Antibody mutations against a Syntrophaceae carrier domain

The target was a carrier domain-containing protein from Syntrophaceae, possibly a single domain of it. Its site was a largely helical surface near the C-terminus, and the binder was an antibody Fv.

Target: MNETILTTIKGGIMDLFPDVGKIPITPQMRLGDIPDYDSMAAVNLQVFLEERFPLKVSLDMLTEDMTLGELIEYIGRYVKNN

Starting Fv: VH: QVQLVQSGAEVKKPGSSVKVSCKASGGTLKKSTVSWVRQAPGQGLEWMGWIMIRYDATNYAQKFQGRVIITADESSNTAYMELNSLKSEDTAVYYCAKEISLINNPDSYSFVFLLDIWGQGTMVTVSS VL: DIVLTQTPLSLPVSLGDQASISCRSSQSLVDSDGNTYLHWYLQKPGQSPKLLIYKASNRFSGVPDRFSGSGSGTDFTLKISRVEAEDLGVYFCSQDFQNPPETFGAGTKLELK

The predicted pose of the binder on its target:
């Protein structure tokens, strides 16, 4: 059974950022809402995404103001029903 | 409402290149995906590729891979499509179109992607 | 690639007629959750295409209710309950079930007898 993009990213965020468990992980969450989100956090997120999805994700994209919903939409344009 | 105005018609020789512009007014393209679609005379529509302007991310139909380059300039609110090594079969009207995304299933946060605003089209004629 | 086959290719009508246009897909355009990825565009003479129907049956903003879409799986239909002069043109179905690539049907020309 294929995991949804949302479910995959939620799991990855909880694994990468255990302190995020204090806030809801919803499509409206900004990456900057992750506690201590910095350039290293962005690199760790990039690696996770590129391991799980057949696409490239630039660090310039993973800004503090990006929402989880925007990230899911981006991924969906590359991997939709493939 | 965003409006898309494309550059004028072009007549080209085989082997040359064409670059078509698509300028938006009434709103920004920065958060948009722009697709390029062509229509040969008397034929249907053929998707060529898209650009997600905010991320400078592109994807091309396999048929055009290696010949098409889609770019954008955020400061001028303009997208571009360049098609190289032109052949007579490339004679067509070339359209830019802005996507809209709609949530298909809120539980999985999946989307449909639709082409809601189209430019007026640019006729490119490739002839000797 | 997903192939969309439209029938008929040309549909002559009189104003006021009902019109029916078919689109058949080479594979299902409905996912496991029941979501449909089939859309319709209208290209009036000398104009660019305009979105008409999305997700098989949803009218886009500003589209008159004489247009209706139906179907599921591989077989889809667009109906016009009473054809008006402004409805003449070429109708294309399209899919974004797999993206990339989006694909289009060859079109159905709705024209006066």
């Amino acid at each position: 059974m294929n995991e949804t993009i949302l479910t995959t990213i939620k799991g990855g965020i909880m694994d990468l950022f255990p302190d995020v468990g204090k806030i809801p992980i919803t499509p409206q969450m900004r990456l900057g809402d992750i506690p201590d989100y910095d350039s290293m956090a962005a690199v760790n997120l990039q690696v996770f995404l590129e391991e799980r999805f057949p696409l490239k994700v630039s660090l310039d994209m993973l800004t503090e103001d990006m929402t989880l919903g925007e990230l899911i939409e981006y991924i969906g344009r590359y991997v939709k029903n493939n | 409402q965003v409006q898309l105005v494309q550059s004028g018609a072009e007549v080209k020789k085989p082997g040359s290149s064409v670059k078509v512009s698509c300028k938006a007014s009434g709103g920004t393209l920065k958060k948009s995906t722009v697709s390029w679609v062509r229509q040969a005379p008397g034929q249907g529509l053929e998707w060529m590729g898209w650009i997600m302007i905010r991320y400078d991310a592109t994807n091309y139909a396999q048929k055009f891979q290696g010949r098409v380059i889609i770019t954008a300039d955020e400061s001028s609110n303009t997208a571009y499509m360049e098609l190289n090594s032109l052949k007579s079969e490339d004679t067509a009207v070339y359209y830019c179109a802005k996507e809209i995304s709609l949530i298909n299933n809120p539980d999985s946060y999946s989307f449909v992607f639709l082409l809601d605003i189209w430019g007026q089209g640019t006729m490119v004629t490739v002839s000797s | 690639d997903i192939v969309l086959t439209q029938t008929p290719l040309s549909l002559p009508v009189s104003l006021g007629d009902q019109a029916s246009i078919s689109c058949r897909s080479s594979q299902s355009l409905v996912d496991s959750d029941g979501n449909t990825y089939l859309h319709w565009y209208l290209q009036k003479p000398g104009q660019s295409p305009k979105l008409l129907i999305y997700k098989a049956s949803n009218r886009f903003s500003g589209v008159p209710d004489r247009f209706s879409g139906s179907g599921s799986g591989t077989d889809f239909t667009l109906k016009i309950s009473r054809v008006e002069a402004e409805d003449l043109g070429v109708y294309f179905c399209s899919q974004d079930f797999q993206n990339p690539p989006e694909t289009f049907g060859a079109g159905t020309k709705l024209e006066l007898k």

H: and L: mark heavy- and light-chain residues, numbered sequentially along each chain, and unprefixed residues are the target's. The site offered charges at E70, E73, R77 and K80, alongside nonpolar surface at M61, M66, I72, Y74 and Y78. All structures and binding outcomes here were predicted in silico, not measured. Each mutant was built on and compared with the incumbent, the best design so far.

Mutant 1. H:S108T/H:Y109D altered CDR-H3, where the serine lay against T4 and the tyrosine against P27, G69 and I72. Predicted binding was reduced, and no reliable pose emerged. A charged aspartate probably suited that nonpolar patch poorly, though the mutations were not separated.

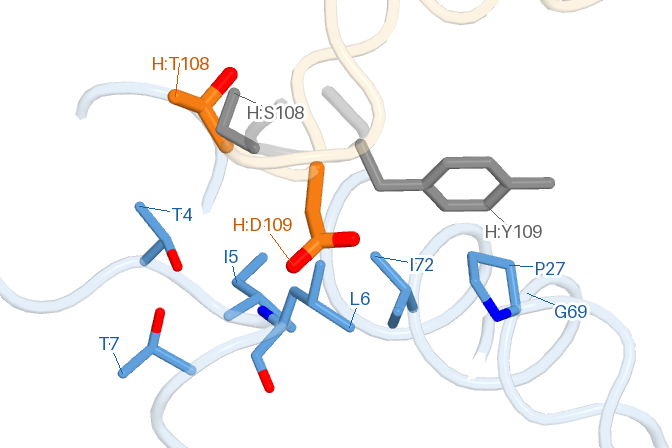
H:S108T/H:Y109D overlaid on the incumbent's pose near T4, P27, G69 and I72, with old side chains gray, new ones orange and target residues blue. Here and below, any dashes link polar atoms that lie close in one sampled model; the description keeps to bonds found in a majority of the models.

Mutant 2. H:V112A trimmed a CDR-H3 valine that only grazed K80. The result was a large predicted loss, with an uncertain pose. So faint a contact could not explain this; the valine may have supported the loop's shape.

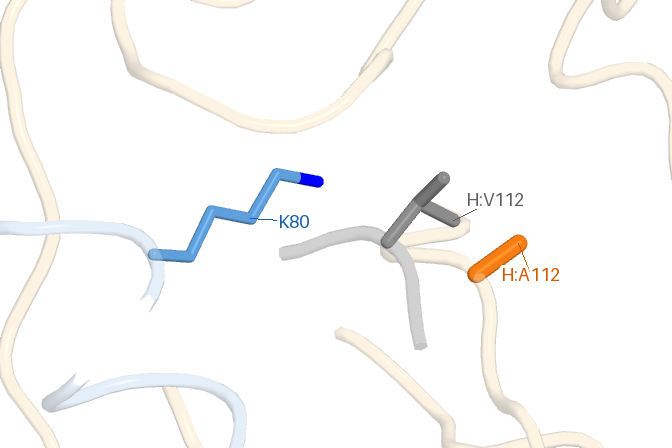
H:V112A beside K80.

Mutant 3. H:Y55I replaced a CDR-H2 ring resting on M61, M66 and Y74. The mutant underperformed in silico and could not be placed reliably. Isoleucine, although hydrophobic, probably lacked the reach and flat face to cover that patch.

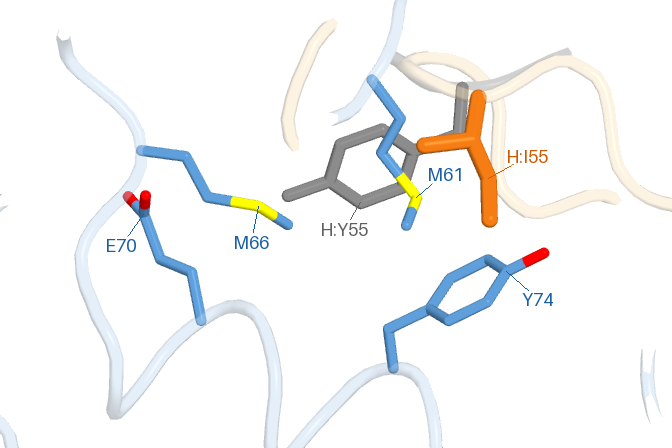
H:Y55I overlaid on the incumbent's pose near M61, M66 and Y74.

Mutant 4. H:S101T/L:F97L changed a CDR-H3 serine hydrogen-bonded to E73 and a CDR-L3 phenylalanine that met N81 through side chain and backbone. It came out far behind in the prediction, without a settled pose. Either the added methyl or the missing ring could have been responsible.

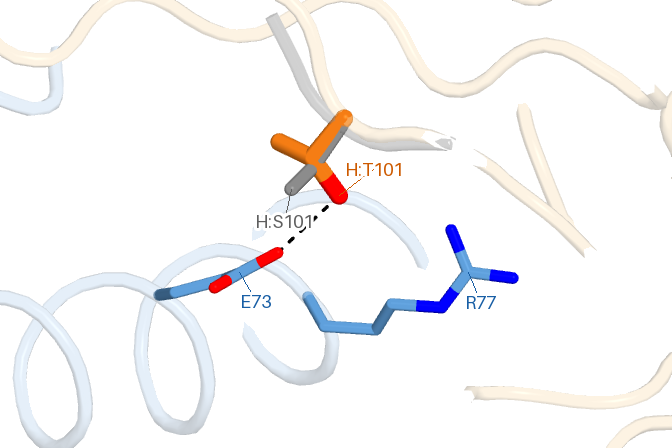
H:S101T near E73 and R77.

Mutant 5. H:I53T/L:N99P combined a CDR-H2 position lacking steady target contact with a CDR-L3 asparagine lying against K80. The modelled interaction got much weaker, and the placement was unreliable. Proline may have distorted its loop, or threonine may have loosened the antibody's own packing.

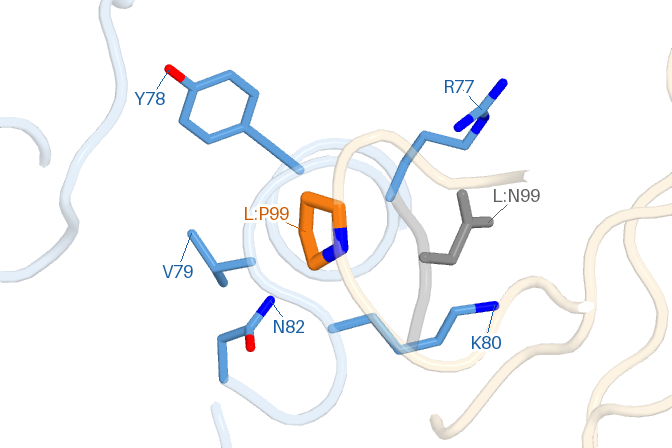
L:N99P near R77, Y78 and K80.

Mutant 6. H:F113K/L:F97D put charges in place of a CDR-H3 ring spanning E73, G76, R77 and K80 and the light-chain ring at N81. A large predicted loss followed, with no dependable pose. Both changes removed aromatic surface, and lysine risked repulsion from R77 and K80.

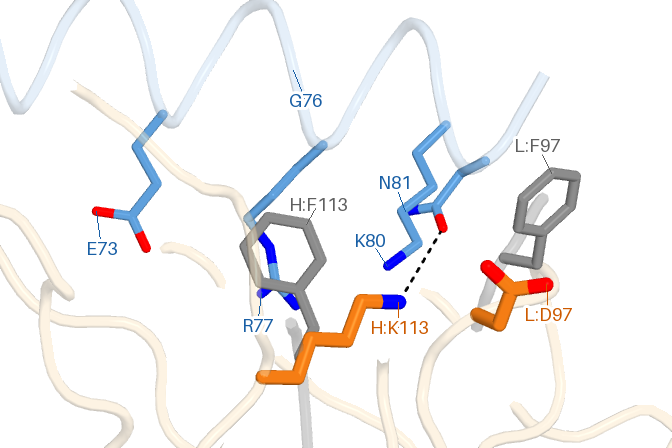
H:F113K/L:F97D among E73, G76, R77, K80 and N81.

Mutant 7. L:D96Q neutralized a CDR-L3 aspartate that held K80 by a salt bridge and a backbone hydrogen bond. Predicted binding was improved, and this became the incumbent. Glutamine made no steady contact, and H:F111 and H:F113 also let go of K80, but H:S101 gained a hydrogen bond to R77 and H:F111 reached I72. These heavy-chain adjustments may have outweighed the lost bridge.

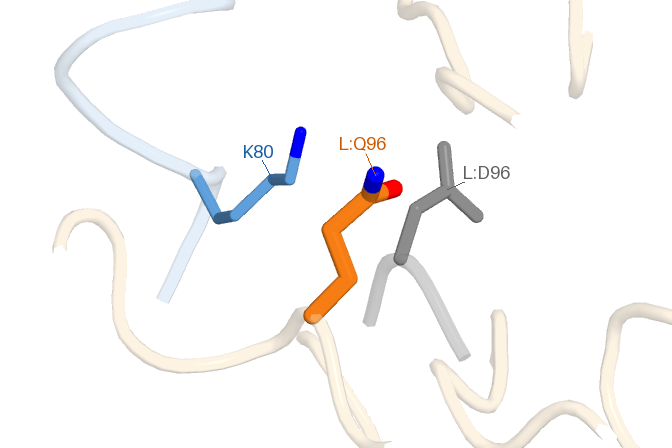
L:D96Q beside K80.

Mutant 8. H:Y55L/H:F111H changed the tyrosine over M61, M66 and Y74 and a CDR-H3 phenylalanine against I72 and E73. It badly underperformed in silico, leaving the pose unresolved. The result fitted a need for a ring at H:55, but the more polar histidine could also have contributed.

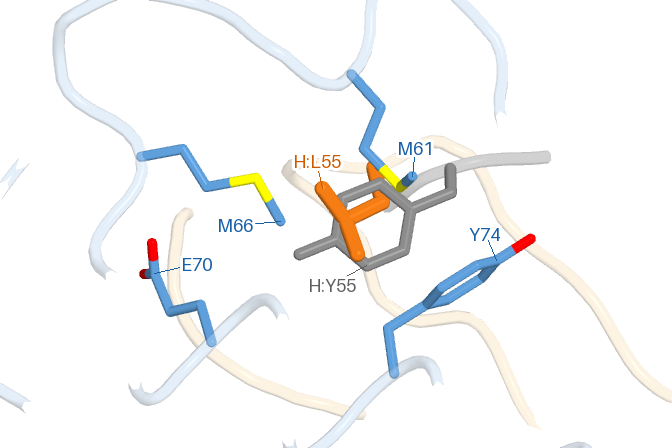
H:Y55L near M61, M66 and Y74.

Mutant 9. H:F113L replaced only the ring lying across E73, G76 and R77. Predicted binding was sharply reduced, and no trustworthy pose remained. Glycine leaves an open spot on a helix, which a flat ring probably covered better than branched leucine could.

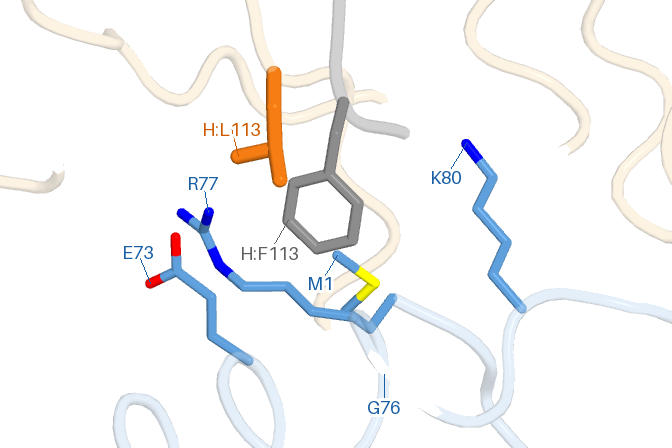
H:F113L near E73, G76 and R77.

Mutant 10. H:T33S/H:F113Y removed a methyl from the CDR-H1 threonine that touched and hydrogen-bonded to R77, and added a hydroxyl to the ring over G76. The modelled interaction got far weaker, with uncertain geometry. The hydroxyl may not have fitted, although the serine could not be excluded as the cause.

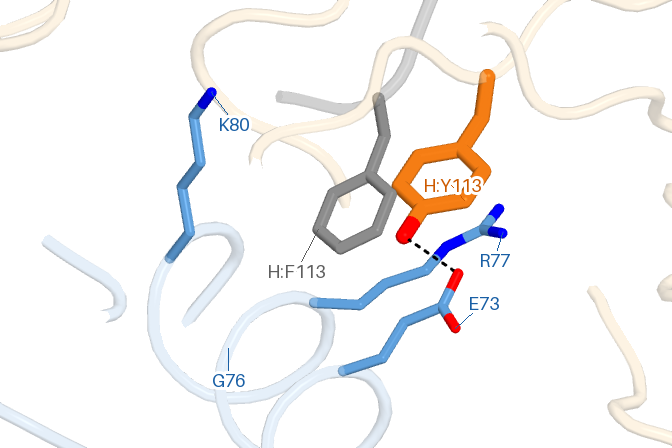
H:F113Y near E73, G76 and R77.

Mutant 11. H:F111N/L:S32R changed the ring against I72 and E73 and a CDR-L1 serine that brushed N2 and N82. It finished far behind in the prediction and found no convincing pose. Lost nonpolar packing and a bulky new charge were both plausible causes.

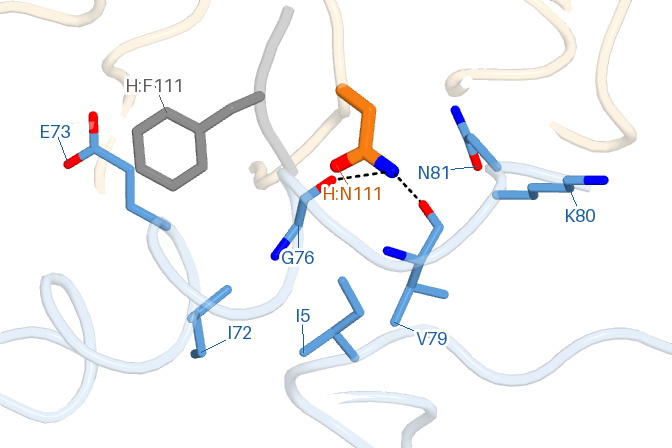
H:F111N near I72, E73 and K80.

Mutant 12. L:Q96E/L:N99R charged two CDR-L3 residues: a glutamine without steady contact and an asparagine skimming R77 through K80. The pair gave a predicted gain and was carried forward. Glutamate formed a salt bridge with K80, while arginine lay against R77 and hydrogen-bonded to the backbone of G76 and R77. Carbonyls near a helix end are good partners for arginine, which perhaps offset its closeness to positive K80. Neither mutation was tested alone.

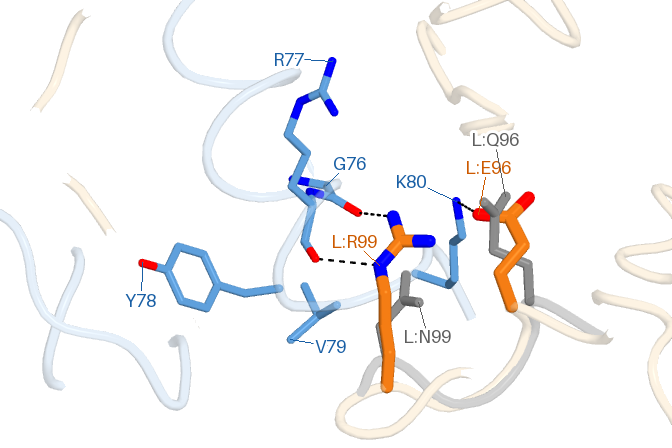
L:Q96E/L:N99R near G76, R77 and K80.

Mutant 13. H:S108R enlarged a serine in faint contact with T4, L6 and N81. The outcome was a large predicted loss. Arginine settled against T4, but elsewhere L:E96 lost its bridge to K80 and H:M52 left Y78. The long, charged side chain may have disturbed the wider fit.

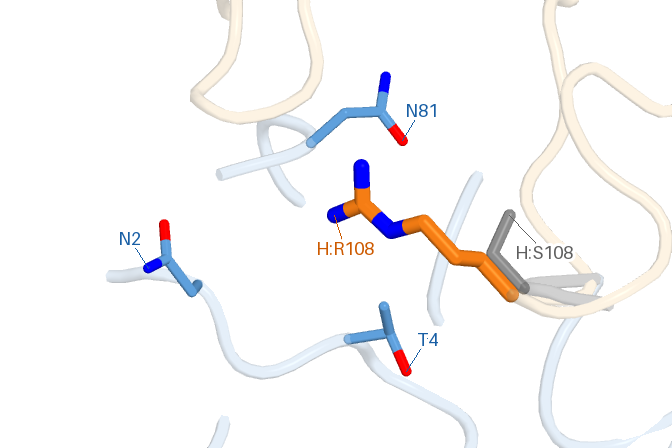
H:S108R near N2, T4 and N81.

Mutant 14. H:N59D/H:L115M changed a CDR-H2 asparagine resting on Y78 and a CDR-H3 leucine with no steady target contact. It outperformed the incumbent in silico and replaced it. Aspartate kept the packing and added a hydrogen bond to Y78, while L:S32 gained hydrogen bonds to the N81 backbone. A carboxylate is a good acceptor for a tyrosine hydroxyl, but methionine, also without steady contact, might have helped indirectly.

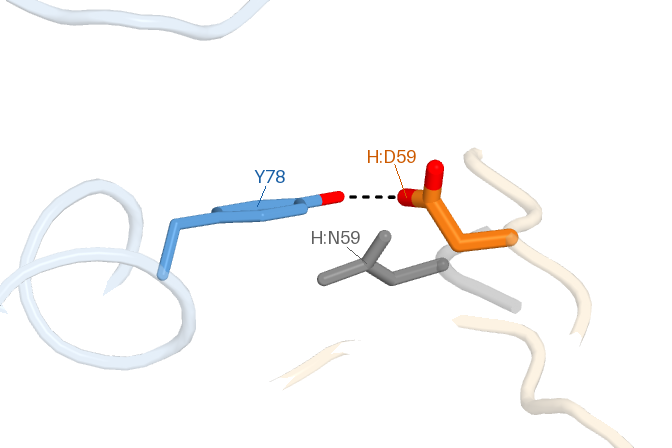
H:N59D beside Y78.

Mutant 15. L:E96D/L:R99N restored the starting residues in place of the glutamate bridging K80 and the arginine bonded to the R77 backbone. Predicted binding was reduced. Aspartate still bridged K80, but asparagine merely lay against R77 and K80, and the H:D59 bond to Y78 disappeared. The longer pair apparently offered more than a salt bridge.

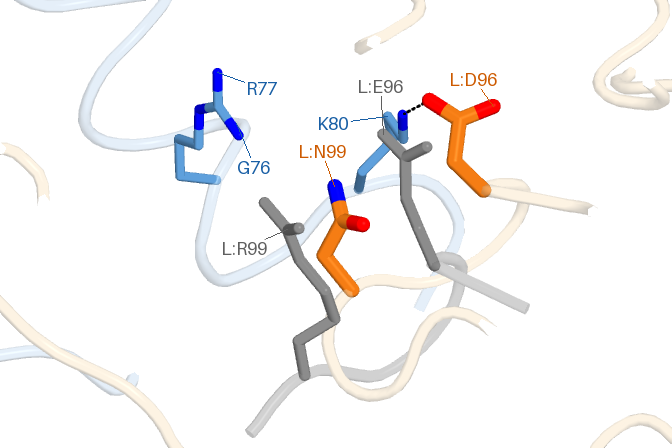
L:E96D/L:R99N near G76, R77 and K80.

Mutant 16. H:T33D/H:S108H replaced the threonine hydrogen-bonded to R77 and the serine just touching L6 and N81. Predicted binding was essentially unchanged, so the incumbent stayed. Histidine rested on T4, and aspartate formed a salt bridge with R77 while H:E99 lost its own. One acidic partner seemed simply to have displaced another.

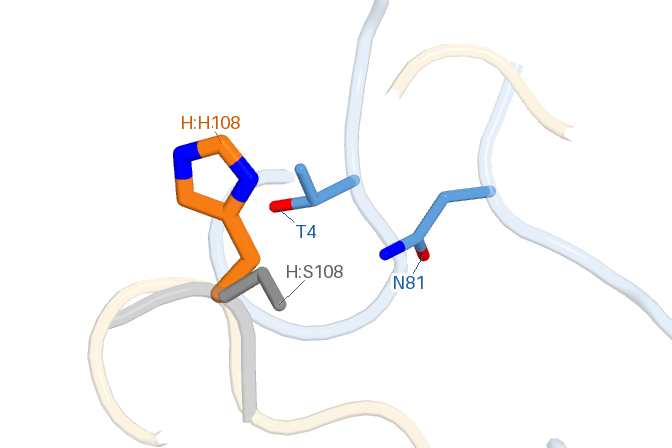
H:S108H near T4 and N81.

Mutant 17. H:Y109T shortened the residue covering P27, G69 and I72. The modelled interaction got much weaker. Threonine touched L6 and I72 but no longer reached P27 or G69, and the hydrogen bonds from H:D59 to Y78 and L:S32 to N81 were lost. The ring probably steadied the whole interface.

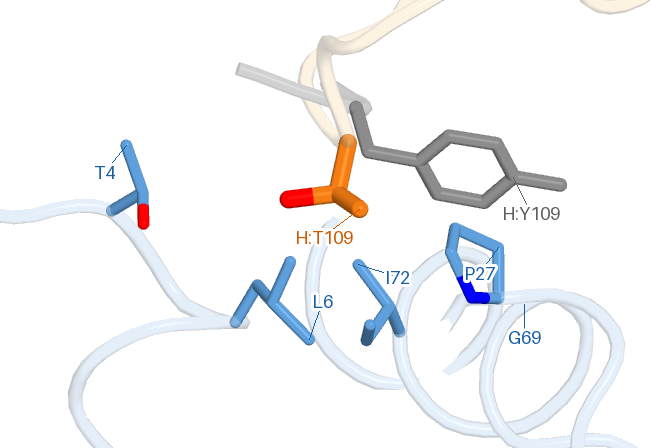
H:Y109T near L6, P27, G69 and I72.

Mutant 18. H:Y109T/H:F113V removed that same ring together with the one across E73, G76 and R77. It came out far behind in the prediction. The pose shifted, threonine again met L6 and I72, and valine only grazed R77 and K80. Small branched residues seemed unable to fill either site.

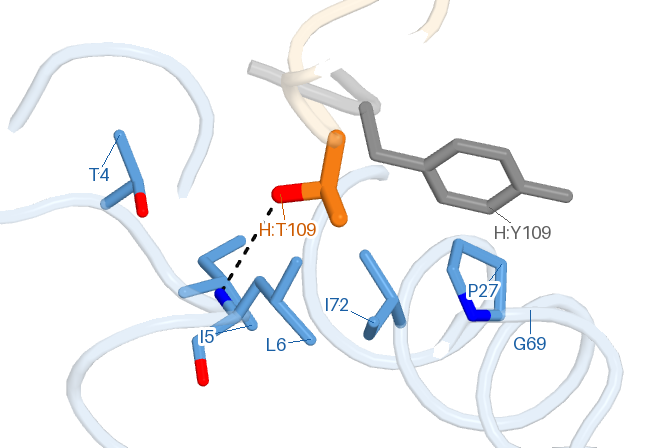
H:Y109T in the double mutant, near L6, P27, G69 and I72.

The best design was mutant 14, carrying H:N59D/H:L115M/L:D96E/L:N99R relative to the start. It showed a large predicted gain overall, with a confidently modelled interface.

Final Fv: VH: QVQLVQSGAEVKKPGSSVKVSCKASGGTLKKSTVSWVRQAPGQGLEWMGWIMIRYDATDYAQKFQGRVIITADESSNTAYMELNSLKSEDTAVYYCAKEISLINNPDSYSFVFLMDIWGQGTMVTVSS VL: DIVLTQTPLSLPVSLGDQASISCRSSQSLVDSDGNTYLHWYLQKPGQSPKLLIYKASNRFSGVPDRFSGSGSGTDFTLKISRVEAEDLGVYFCSQEFQRPPETFGAGTKLELK

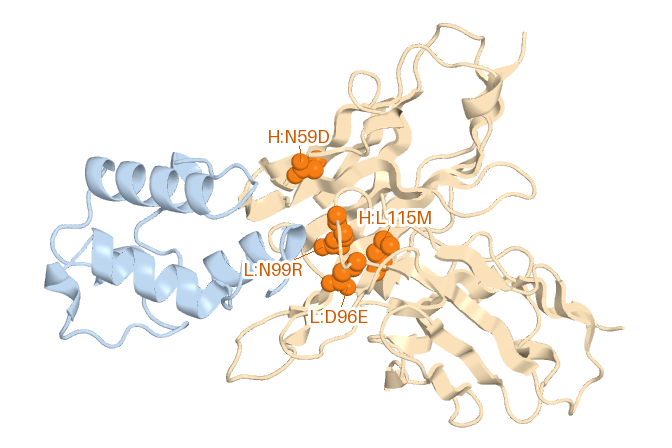
The final complex, with the target pale blue, the binder pale orange and side chains differing from the start as orange spheres.

The predictions favored an aromatic core: H:Y55 over M61, M66 and Y74, H:Y109 over P27, G69 and I72, and H:F113 across E73, G76 and R77. Single replacements by non-aromatic residues lost ground at each. H:F111 and L:F97 also seemed worth keeping, though they were changed only in pairs.

Around that core, the preferred model matched the target's charges, with H:R54 at E70, H:E99 at R77 and L:E96 at K80. It also used hydrogen bonds from H:D59 to Y78 and L:R99 to the R77 backbone, both introduced in paired mutations. Salt bridges alone were a poor guide, since removing one at K80 improved the prediction and a new one at R77 came with no net gain. The predictions argued against shrinking the rings, placing arginine at H:108, or trimming H:V112, which mattered despite scarcely meeting the target.